# Side-chain chemistry of a minibinder against a bacterial oxidase-domain protein

A surface that mixes hydrophobic side chains with charged ones poses a double problem: a binder has to cover the nonpolar groups without stripping water from charges it cannot pair. The target here, a bacterial pyridoxamine 5'-phosphate oxidase N-terminal domain-containing protein, presents such a surface on a set of strands and their neighbouring helices.

Target sequence: MNLKDYFENNKGRGILATADKEGKVDVAVFSRPHIMDEETIAFIMPDRLTHHNLQSNNHAAYLFMEDGPEYKGVRLFLSKFREEKDTELLHSIRRRRYSSKEETEEEPRFLVFFKVDKILPLIGAGDK

Starting sequence of the 72-residue minibinder: QSYFDAFKMLEEDLLVKIALLFSIAKDNGKLEEAKEVVERILRNNEKYGLSKEMVEILEELVESPYFEDYNQ

Predicted structure:
């Protein structure tokens, strides 16, 4: 599957699942990921529970449900391999992406990079 | 497909790729090399189909006093 083409051509809602080192699960709403290549994606996130979990457990899963009445979408299984702290480049990315008139430094943000380990359909054979 | 449909997605993804490049370059003491990559992209901006907005962002990045802090 070409992830860039997929997310370019499909609108929907997404949820990122993470867990702490003991396996306690959390979920949070995340818009589409930034696509680096066929095996690498990134999310920008604040320093909250999602980011906290990723400090002790690099595994995550992103569930994306396409708009519409049918239950179509994908599940991406992810491993964090790198992150970048709040920097001037990240500030530029956030400003451009959200079109904010100005930014305040109220909350630190992180750009977190993941390897895509596996892709399954939202519903289908991968659920056996 | 149309290269302009792919390009809209690539602009945001390009900034994220540059952030990854700088992150790795910083760990390896090679930020000047990473800056040169961005400068090469700027010199070839029409070949890469960069919007004016993207060109302005990358120019500000290369010339920013904040960027020079990455070298320290």
């Amino acid at each position: 599957m070409n992830l860039k083409d997929y997310f370019e051509n499909n609108k929907g809602r997404g949820i990122l699942a993470t867990a702490d080192k003991e396996g306690k699960v959390d979920v949070a709403v995340f818009s589409r990921p930034h696509i680096m290549d066929e095996e690498t994606i990134a999310f920008i996130m604040p320093d909250r529970l999602t980011h906290h979990n990723l400090q002790s457990n690099n595994h995550a899963a992103y569930l994306f449900m396409e708009d519409g009445p049918e239950y179509k979408g994908v599940r991406l299984f992810l491993s964090k391999f790198r992150e970048e702290k709040d920097t001037e480049l990240l500030h530029s990315i956030r400003r451009r992406r959200y079109s904010s008139k100005e930014e305040t430094e109220e909350e630190p943000r992180f750009l977190v990079f993941f390897k895509v380990d596996k892709i399954l359909p939202l519903i289908g054979a991968g659920d056996k | 497909q149309s290269y302009f449909d792919a390009f809209k997605m690539l602009e945001e993804d390009l900034l994220v790729k540059i952030a990854l490049l700088f992150s790795i370059a910083k760990d390896n003491g090679k930020l000047e090399e990473a800056k040169e990559v961005v400068e090469r992209i700027l010199r070839n901006n029409e070949k890469y189909g960069l919007s004016k907005e993207m060109v302005e962002i990358l120019e500000e990045l290369v010339e920013s006093p904040y960027f020079e802090d990455y070298n320290q």

Every structure and effect described here is computed, and none is measured. Each candidate is made from the incumbent, the best design so far, and compared with it.

## The contact with the target's N-terminal helix

The first candidate has arginine in place of Leu10, a residue of binder helix 1 that only grazes target Lys4. According to the model, the mutation likely enhances binding, and the candidate becomes the incumbent. Arg10 lies against target Glu8 and forms a salt bridge with it. A long cationic side chain probably suits this spot because it can pair with a carboxylate, as leucine cannot.

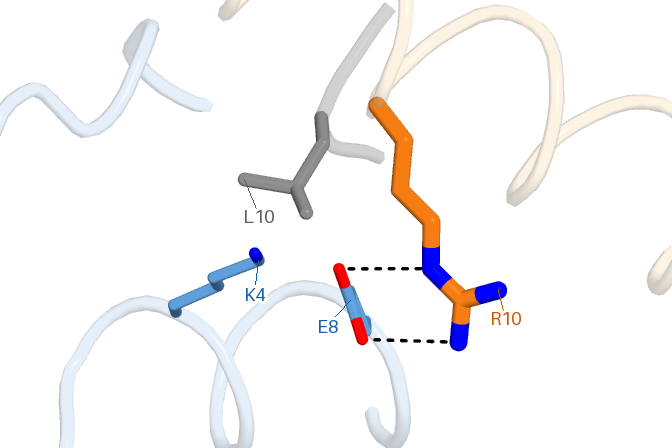
Arginine (orange) in place of binder Leu10 (gray), with target Lys4 and Glu8 (blue). Throughout, dashed lines are the polar contacts of just the one model drawn; a bond that most other predictions lack is treated as absent in the text.

Proline in place of binder Ala6 alters a helix 1 position with no persistent target contact. The predicted outcome is a gain of affinity, and the mutation is kept. Pro6 rests on target Glu8, while binder Phe4 gains contacts with target Glu8, Asn9 and Asn10. Proline is well tolerated at the start of a helix, and its rigidity may help position Phe4.

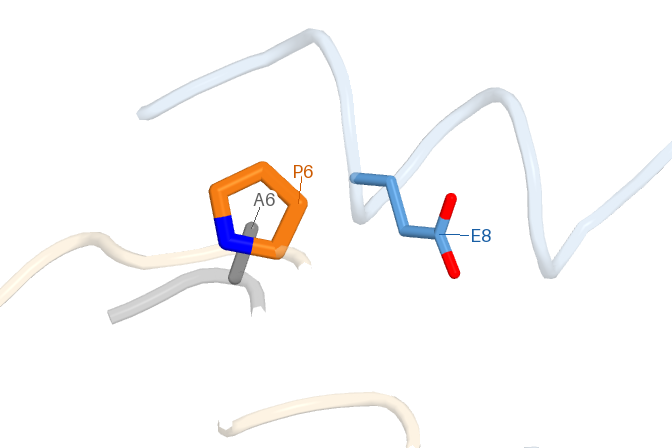
Proline in place of binder Ala6, with target Glu8.

## Helix 1 and the flanking helix 3

Glycine in place of binder Asp13 removes a side chain that pairs with target Arg32, lies against His34, and hydrogen-bonds to both His34 and the Ile35 backbone. The modelled complex appears far less stable than the incumbent's. No reliable binding geometry emerges, plausibly because glycine both erases this polar network and loosens the helix.

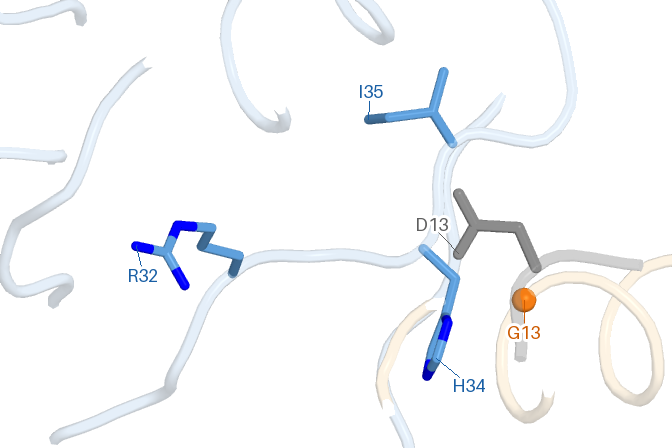
Glycine in place of binder Asp13, with target Arg32, His34 and Ile35.

On binder helix 3, one candidate has aspartate in place of Glu53, which brushes target Arg96, and tryptophan in place of Glu56, which has no regular partner. Their predicted effect is to weaken binding. Neither new residue holds a target contact, and the binder loses those of Phe4 with target Asn9 and Asn10 and of Pro6 with Glu8. Local contacts do not explain the decline, and neither mutation can be singled out.

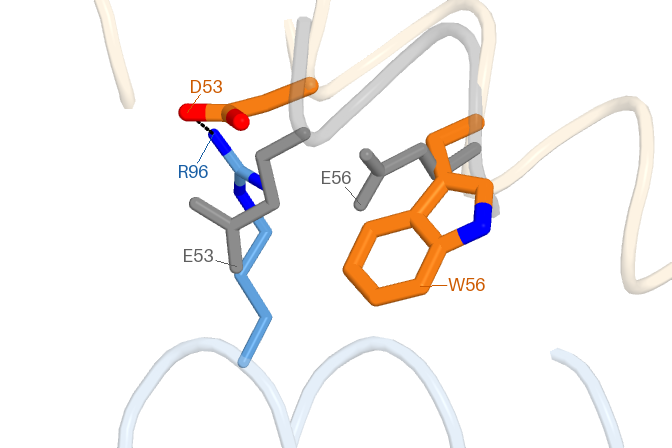
Aspartate and tryptophan in place of binder Glu53 and Glu56, with target Arg96.

Another candidate has glutamate in place of binder Ile24, which leans on target Arg82. It is predicted to bind more weakly than the incumbent. Glu24 still touches Arg82 but forms no salt bridge, and the binder shifts, losing its Phe4 contacts. With binder Asp27 already pairing with that arginine, nonpolar packing may be more useful here than a second charge.

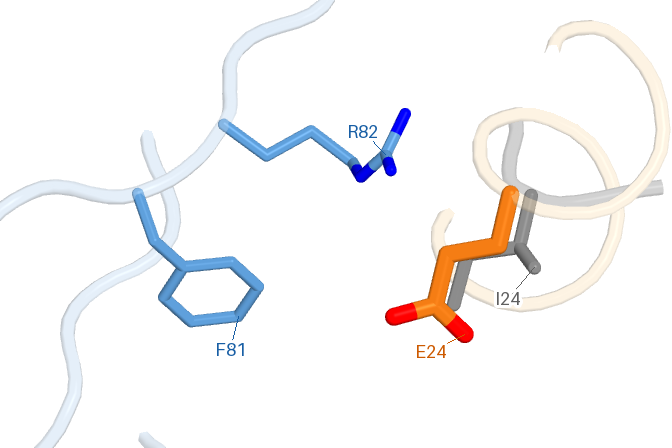
Glutamate in place of binder Ile24, with target Phe81 and Arg82.

Serine in place of binder Arg10 removes a side chain that pairs with target Glu8 and touches the like-charged Lys4. With this mutation, binding is expected to fall sharply. Ser10 has no lasting contact, and the binder moves, losing its Phe4 packing while its Lys17 gains a hydrogen bond to the backbone of target Met36. As with leucine, the missing Glu8 salt bridge is a likely cause.

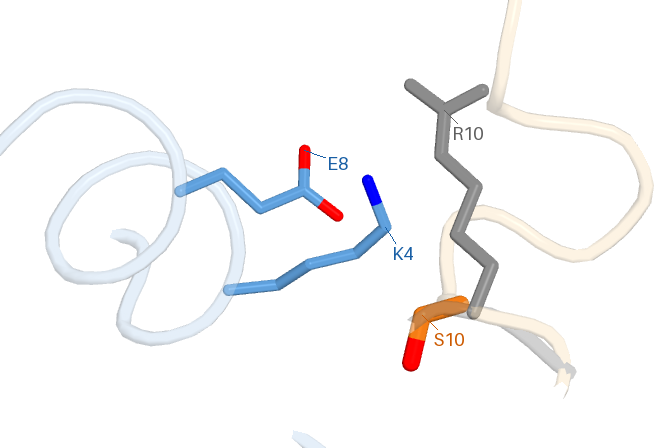
Serine in place of binder Arg10, with target Lys4 and Glu8.

## The face of the target's strands

Valine in place of binder Leu20 shortens a side chain seated on target Met36 and Phe113. The model indicates greatly diminished binding and cannot place the binder with confidence. Valine probably falls short of this hydrophobic patch, and its β-branching is less favourable in a helix.

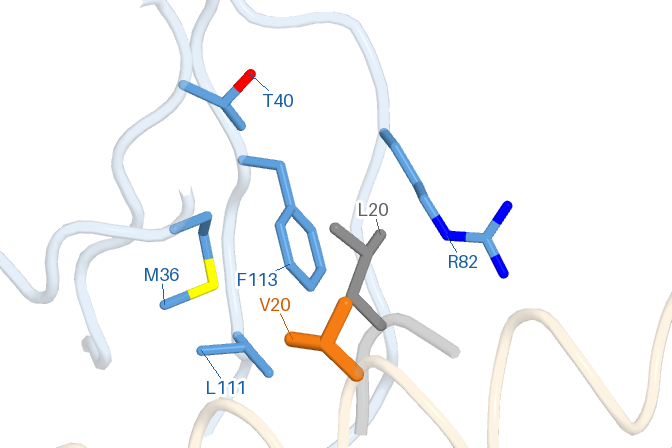
Valine in place of binder Leu20, with target Met36, Thr40, Arg82, Leu111 and Phe113.

Tyrosine in place of binder Asp27 replaces the salt-bridge partner of target Arg82. The prediction is a large loss of affinity. No dependable pose results, which suggests that a bulky neutral ring cannot stand in for the carboxylate.

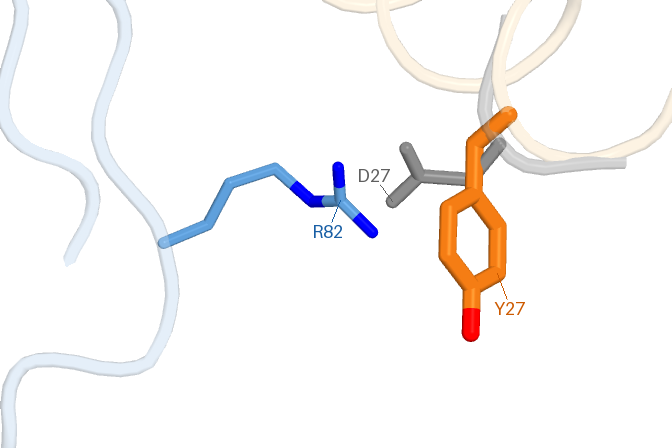
Tyrosine in place of binder Asp27, laid onto the earlier design's pose, with target Arg82.

## The flanks of the site

Valine in place of binder Leu15 changes a contact with target Ile93. The computed complex appears less stable than the incumbent's. Val15 still meets Ile93, but the binder repositions, gaining a salt bridge from its Glu11 to target Arg97 and losing the Phe4 contacts. The shorter side chain may keep its partner at the expense of the fit elsewhere.

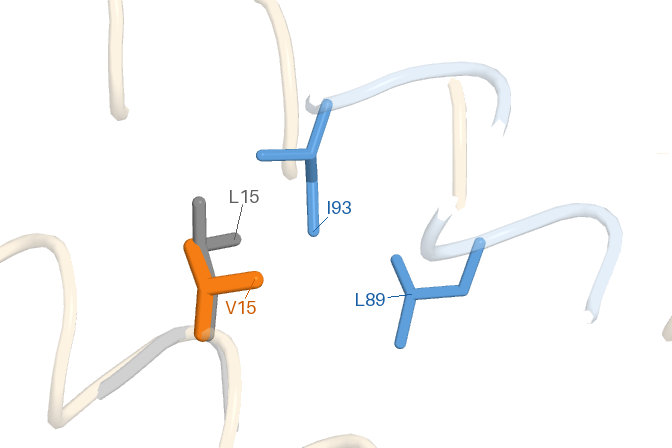
Valine in place of binder Leu15, with target Leu89 and Ile93.

Isoleucine in place of binder Met9, which lies along target Arg32, comes with phenylalanine in place of binder Leu61, which skims target Leu89. Their modelled effect is to weaken binding. Ile9 only grazes target Phe7, Glu8 and Arg32, Phe61 remains marginal at Leu89, and binder Pro6 leaves Glu8. Losing methionine's flexible reach may contribute, though the two effects are not separated.

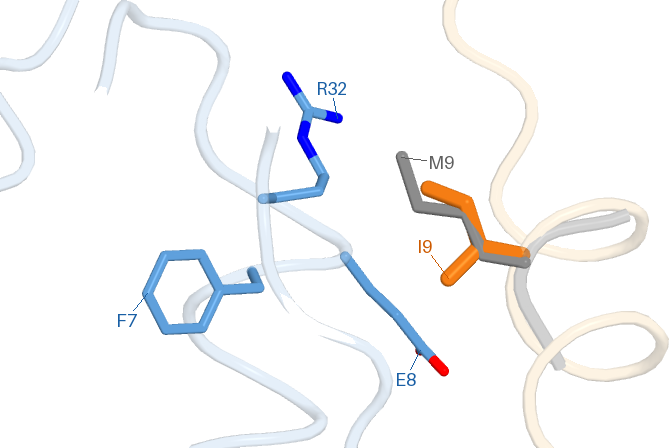
Isoleucine in place of binder Met9, with target Phe7, Glu8 and Arg32.

Glutamine in place of binder Glu53 neutralizes a residue in light contact with target Arg96. This candidate is expected to bind more weakly than the incumbent. Gln53 brushes target Arg97 instead, the pose changes, and binder Phe4 disengages. Reduced long-range attraction to these arginines is a possible reason.

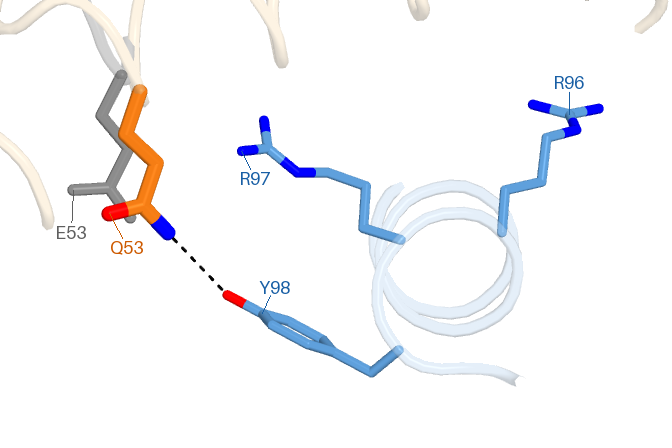
Glutamine in place of binder Glu53, with target Arg96, Arg97 and Tyr98.

Arginine in place of binder Glu56 reverses a charge that has no stable target partner. With this mutation, predicted binding goes down. Arg56 finds no partner either, and packing is lost between binder Phe4 and target Asn9, and between binder Pro6 and Arg10 and target Glu8. No direct contact accounts for these distant changes.

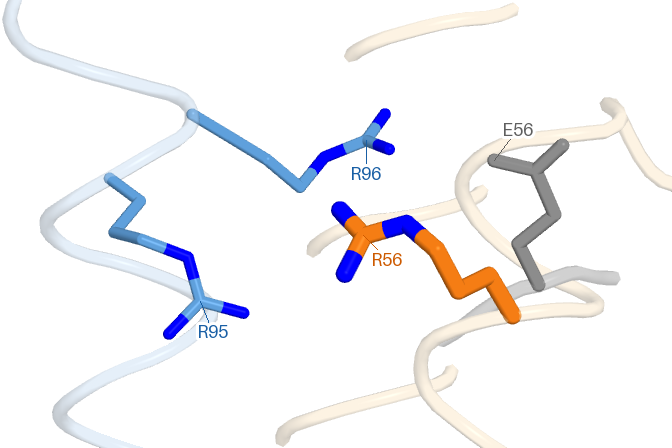
Arginine in place of binder Glu56, with target Arg95 and Arg96.

## Helix 1 and the binder's loops

Proline in place of binder Met9 again alters the residue lying along target Arg32. By the model's account, it likely diminishes binding greatly. Pro9 still touches Arg32, but the binder shifts and loses its Phe4 contacts. Binder Phe7 now meets target Arg97, binder Glu12 meets His34, and binder Lys17 approaches the like-charged Lys4. Lying deeper in helix 1 than Pro6, this proline probably disrupts backbone hydrogen bonding.

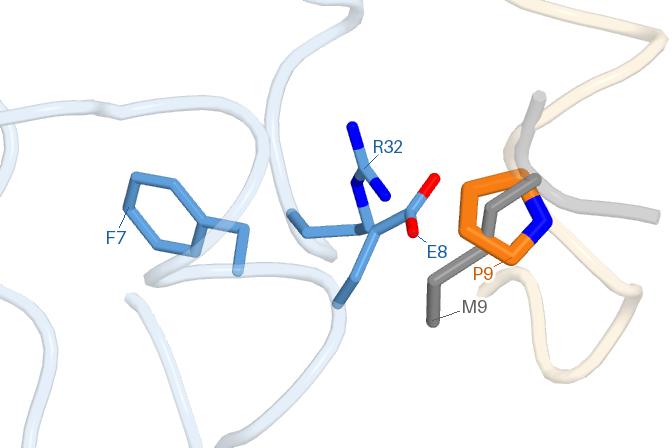
Proline in place of binder Met9, with target Phe7, Glu8 and Arg32.

Tryptophan in place of binder Leu20 and tyrosine in place of Asp27 together change the packing on target Met36 and Phe113 and the salt bridge to Arg82. The predicted outcome is a large loss of affinity, with no trustworthy pose. Tyr27 does comparable harm alone, so the effect of tryptophan remains unknown.

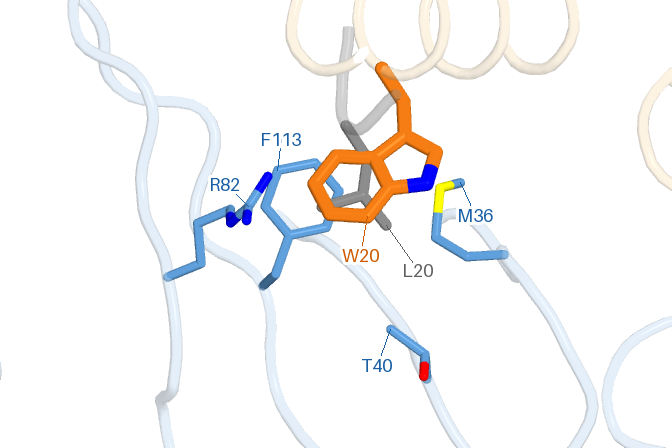
Tryptophan in place of binder Leu20, with target Met36, Thr40, Arg82 and Phe113.

Aspartate in place of binder Glu12, which skims target His34 and Arg97, is paired with phenylalanine in place of Leu50, a binder loop residue without a settled contact. The modelled complex appears more stable than the incumbent's, and both mutations carry forward. Asp12 forms a salt bridge with target Arg96, binder Lys8 packs against that arginine and hydrogen-bonds to its backbone, and binder Asp13 gains packing on target Ile35. Engaging Arg96 may explain the gain, although Phe50, which has no regular target contact, could act through the binder's fold.

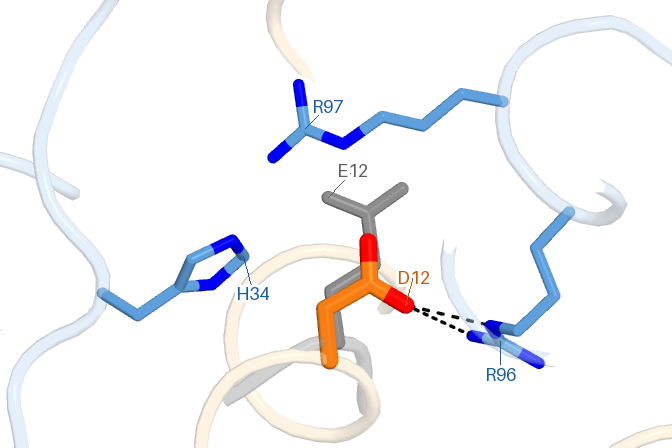
Aspartate in place of binder Glu12, with target His34, Arg96 and Arg97.

In the binder's loops, serine in place of Gln1, which has no sustained contact, accompanies aspartate in place of Ser51, which grazes target Arg96. This candidate is predicted to bind far more weakly than the incumbent. Ser1 stays free, while Asp51 forms a salt bridge with Arg96. The binder shifts, bringing its Asp12 onto target His34 and its Arg10 near the like-charged target Arg32, and its Phe4 contacts disappear. The new ion pair may draw the binder into a poorer fit, but neither mutation is tested alone.

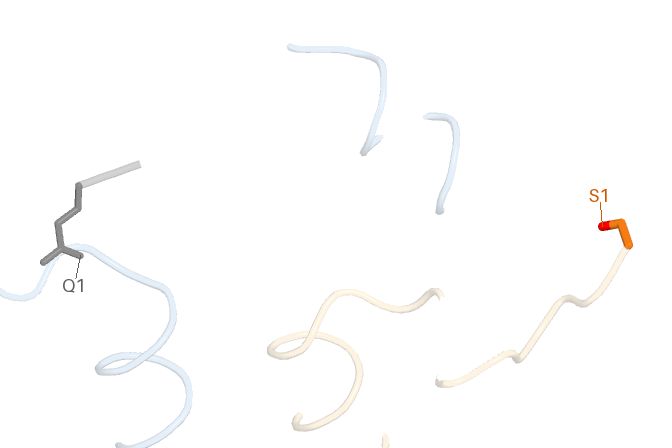
Serine in place of binder Gln1, with the old binder laid onto the new pose and no target residue close enough to draw.

Glutamate in place of binder Asp12, the partner of target Arg96, restores the starting residue, and comes with arginine in place of binder Phe22, which lacks a consistent contact. With both applied, predicted binding goes up, and the candidate becomes the incumbent. In a shifted pose, Glu12 pairs with target Arg32 and Arg22 lightly touches target Glu84. Binder Lys8 and Glu11 release Arg96, which now pairs with binder Glu60, while binder Ile57 and Leu61 settle against target Arg97 and Leu90, respectively. Closer engagement of helix 3 may underlie the gain, which cannot be assigned to either mutation.

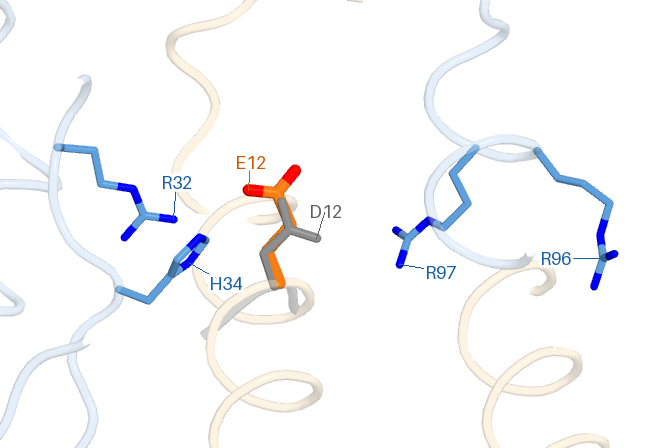
Glutamate in place of binder Asp12, with target Arg32, His34, Arg96 and Arg97.

## The interface as a whole

This incumbent is the best design overall, ranking far above the start with a confidently predicted interface. It differs from the start by Pro6, Arg10, Arg22 and Phe50.

Final sequence: QSYFDPFKMREEDLLVKIALLRSIAKDNGKLEEAKEVVERILRNNEKYGFSKEMVEILEELVESPYFEDYNQ

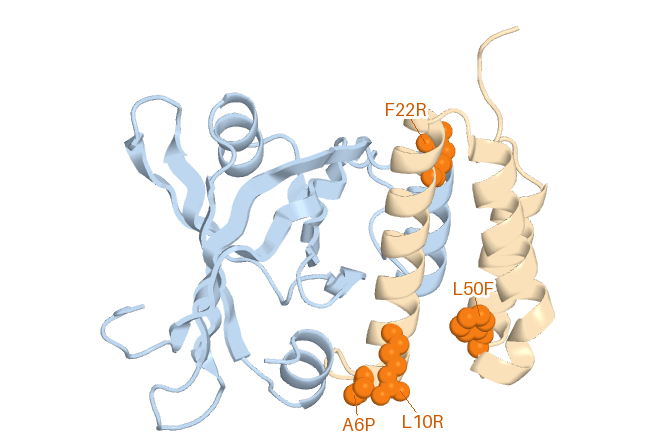
The final complex, with the target in pale blue, the binder in pale orange and the side chains that differ from the start as orange spheres.

The predictions favor a binder helix with a hydrophobic centre and an acidic anchor on either side. Val16 and Leu20 cover target Met36 and Phe113, with leucine preferred to valine at position 20. On one side, binder Asp13 engages target Arg32, His34 and the Ile35 backbone. On the other, binder Asp27 pairs with target Arg82, supported by a hydrogen-bonding Ser23 and a nonpolar Ile24.

Around target Glu8, the favored binder residues are an aromatic Phe4, a rigid Pro6, a flexible Met9 and a cationic Arg10. On the opposite flank, binder Ile57 and Leu61 supply nonpolar packing and Glu60 pairs with target Arg96. The predictions also favor retaining binder Leu15, Glu53 and Glu56. They disfavor removing either aspartate anchor, shortening the leucines at 15 and 20, or placing proline at position 9. An added salt bridge does not guarantee a gain, and many candidates predicted to bind more weakly share a loss of Phe4 packing, often far from the mutation itself.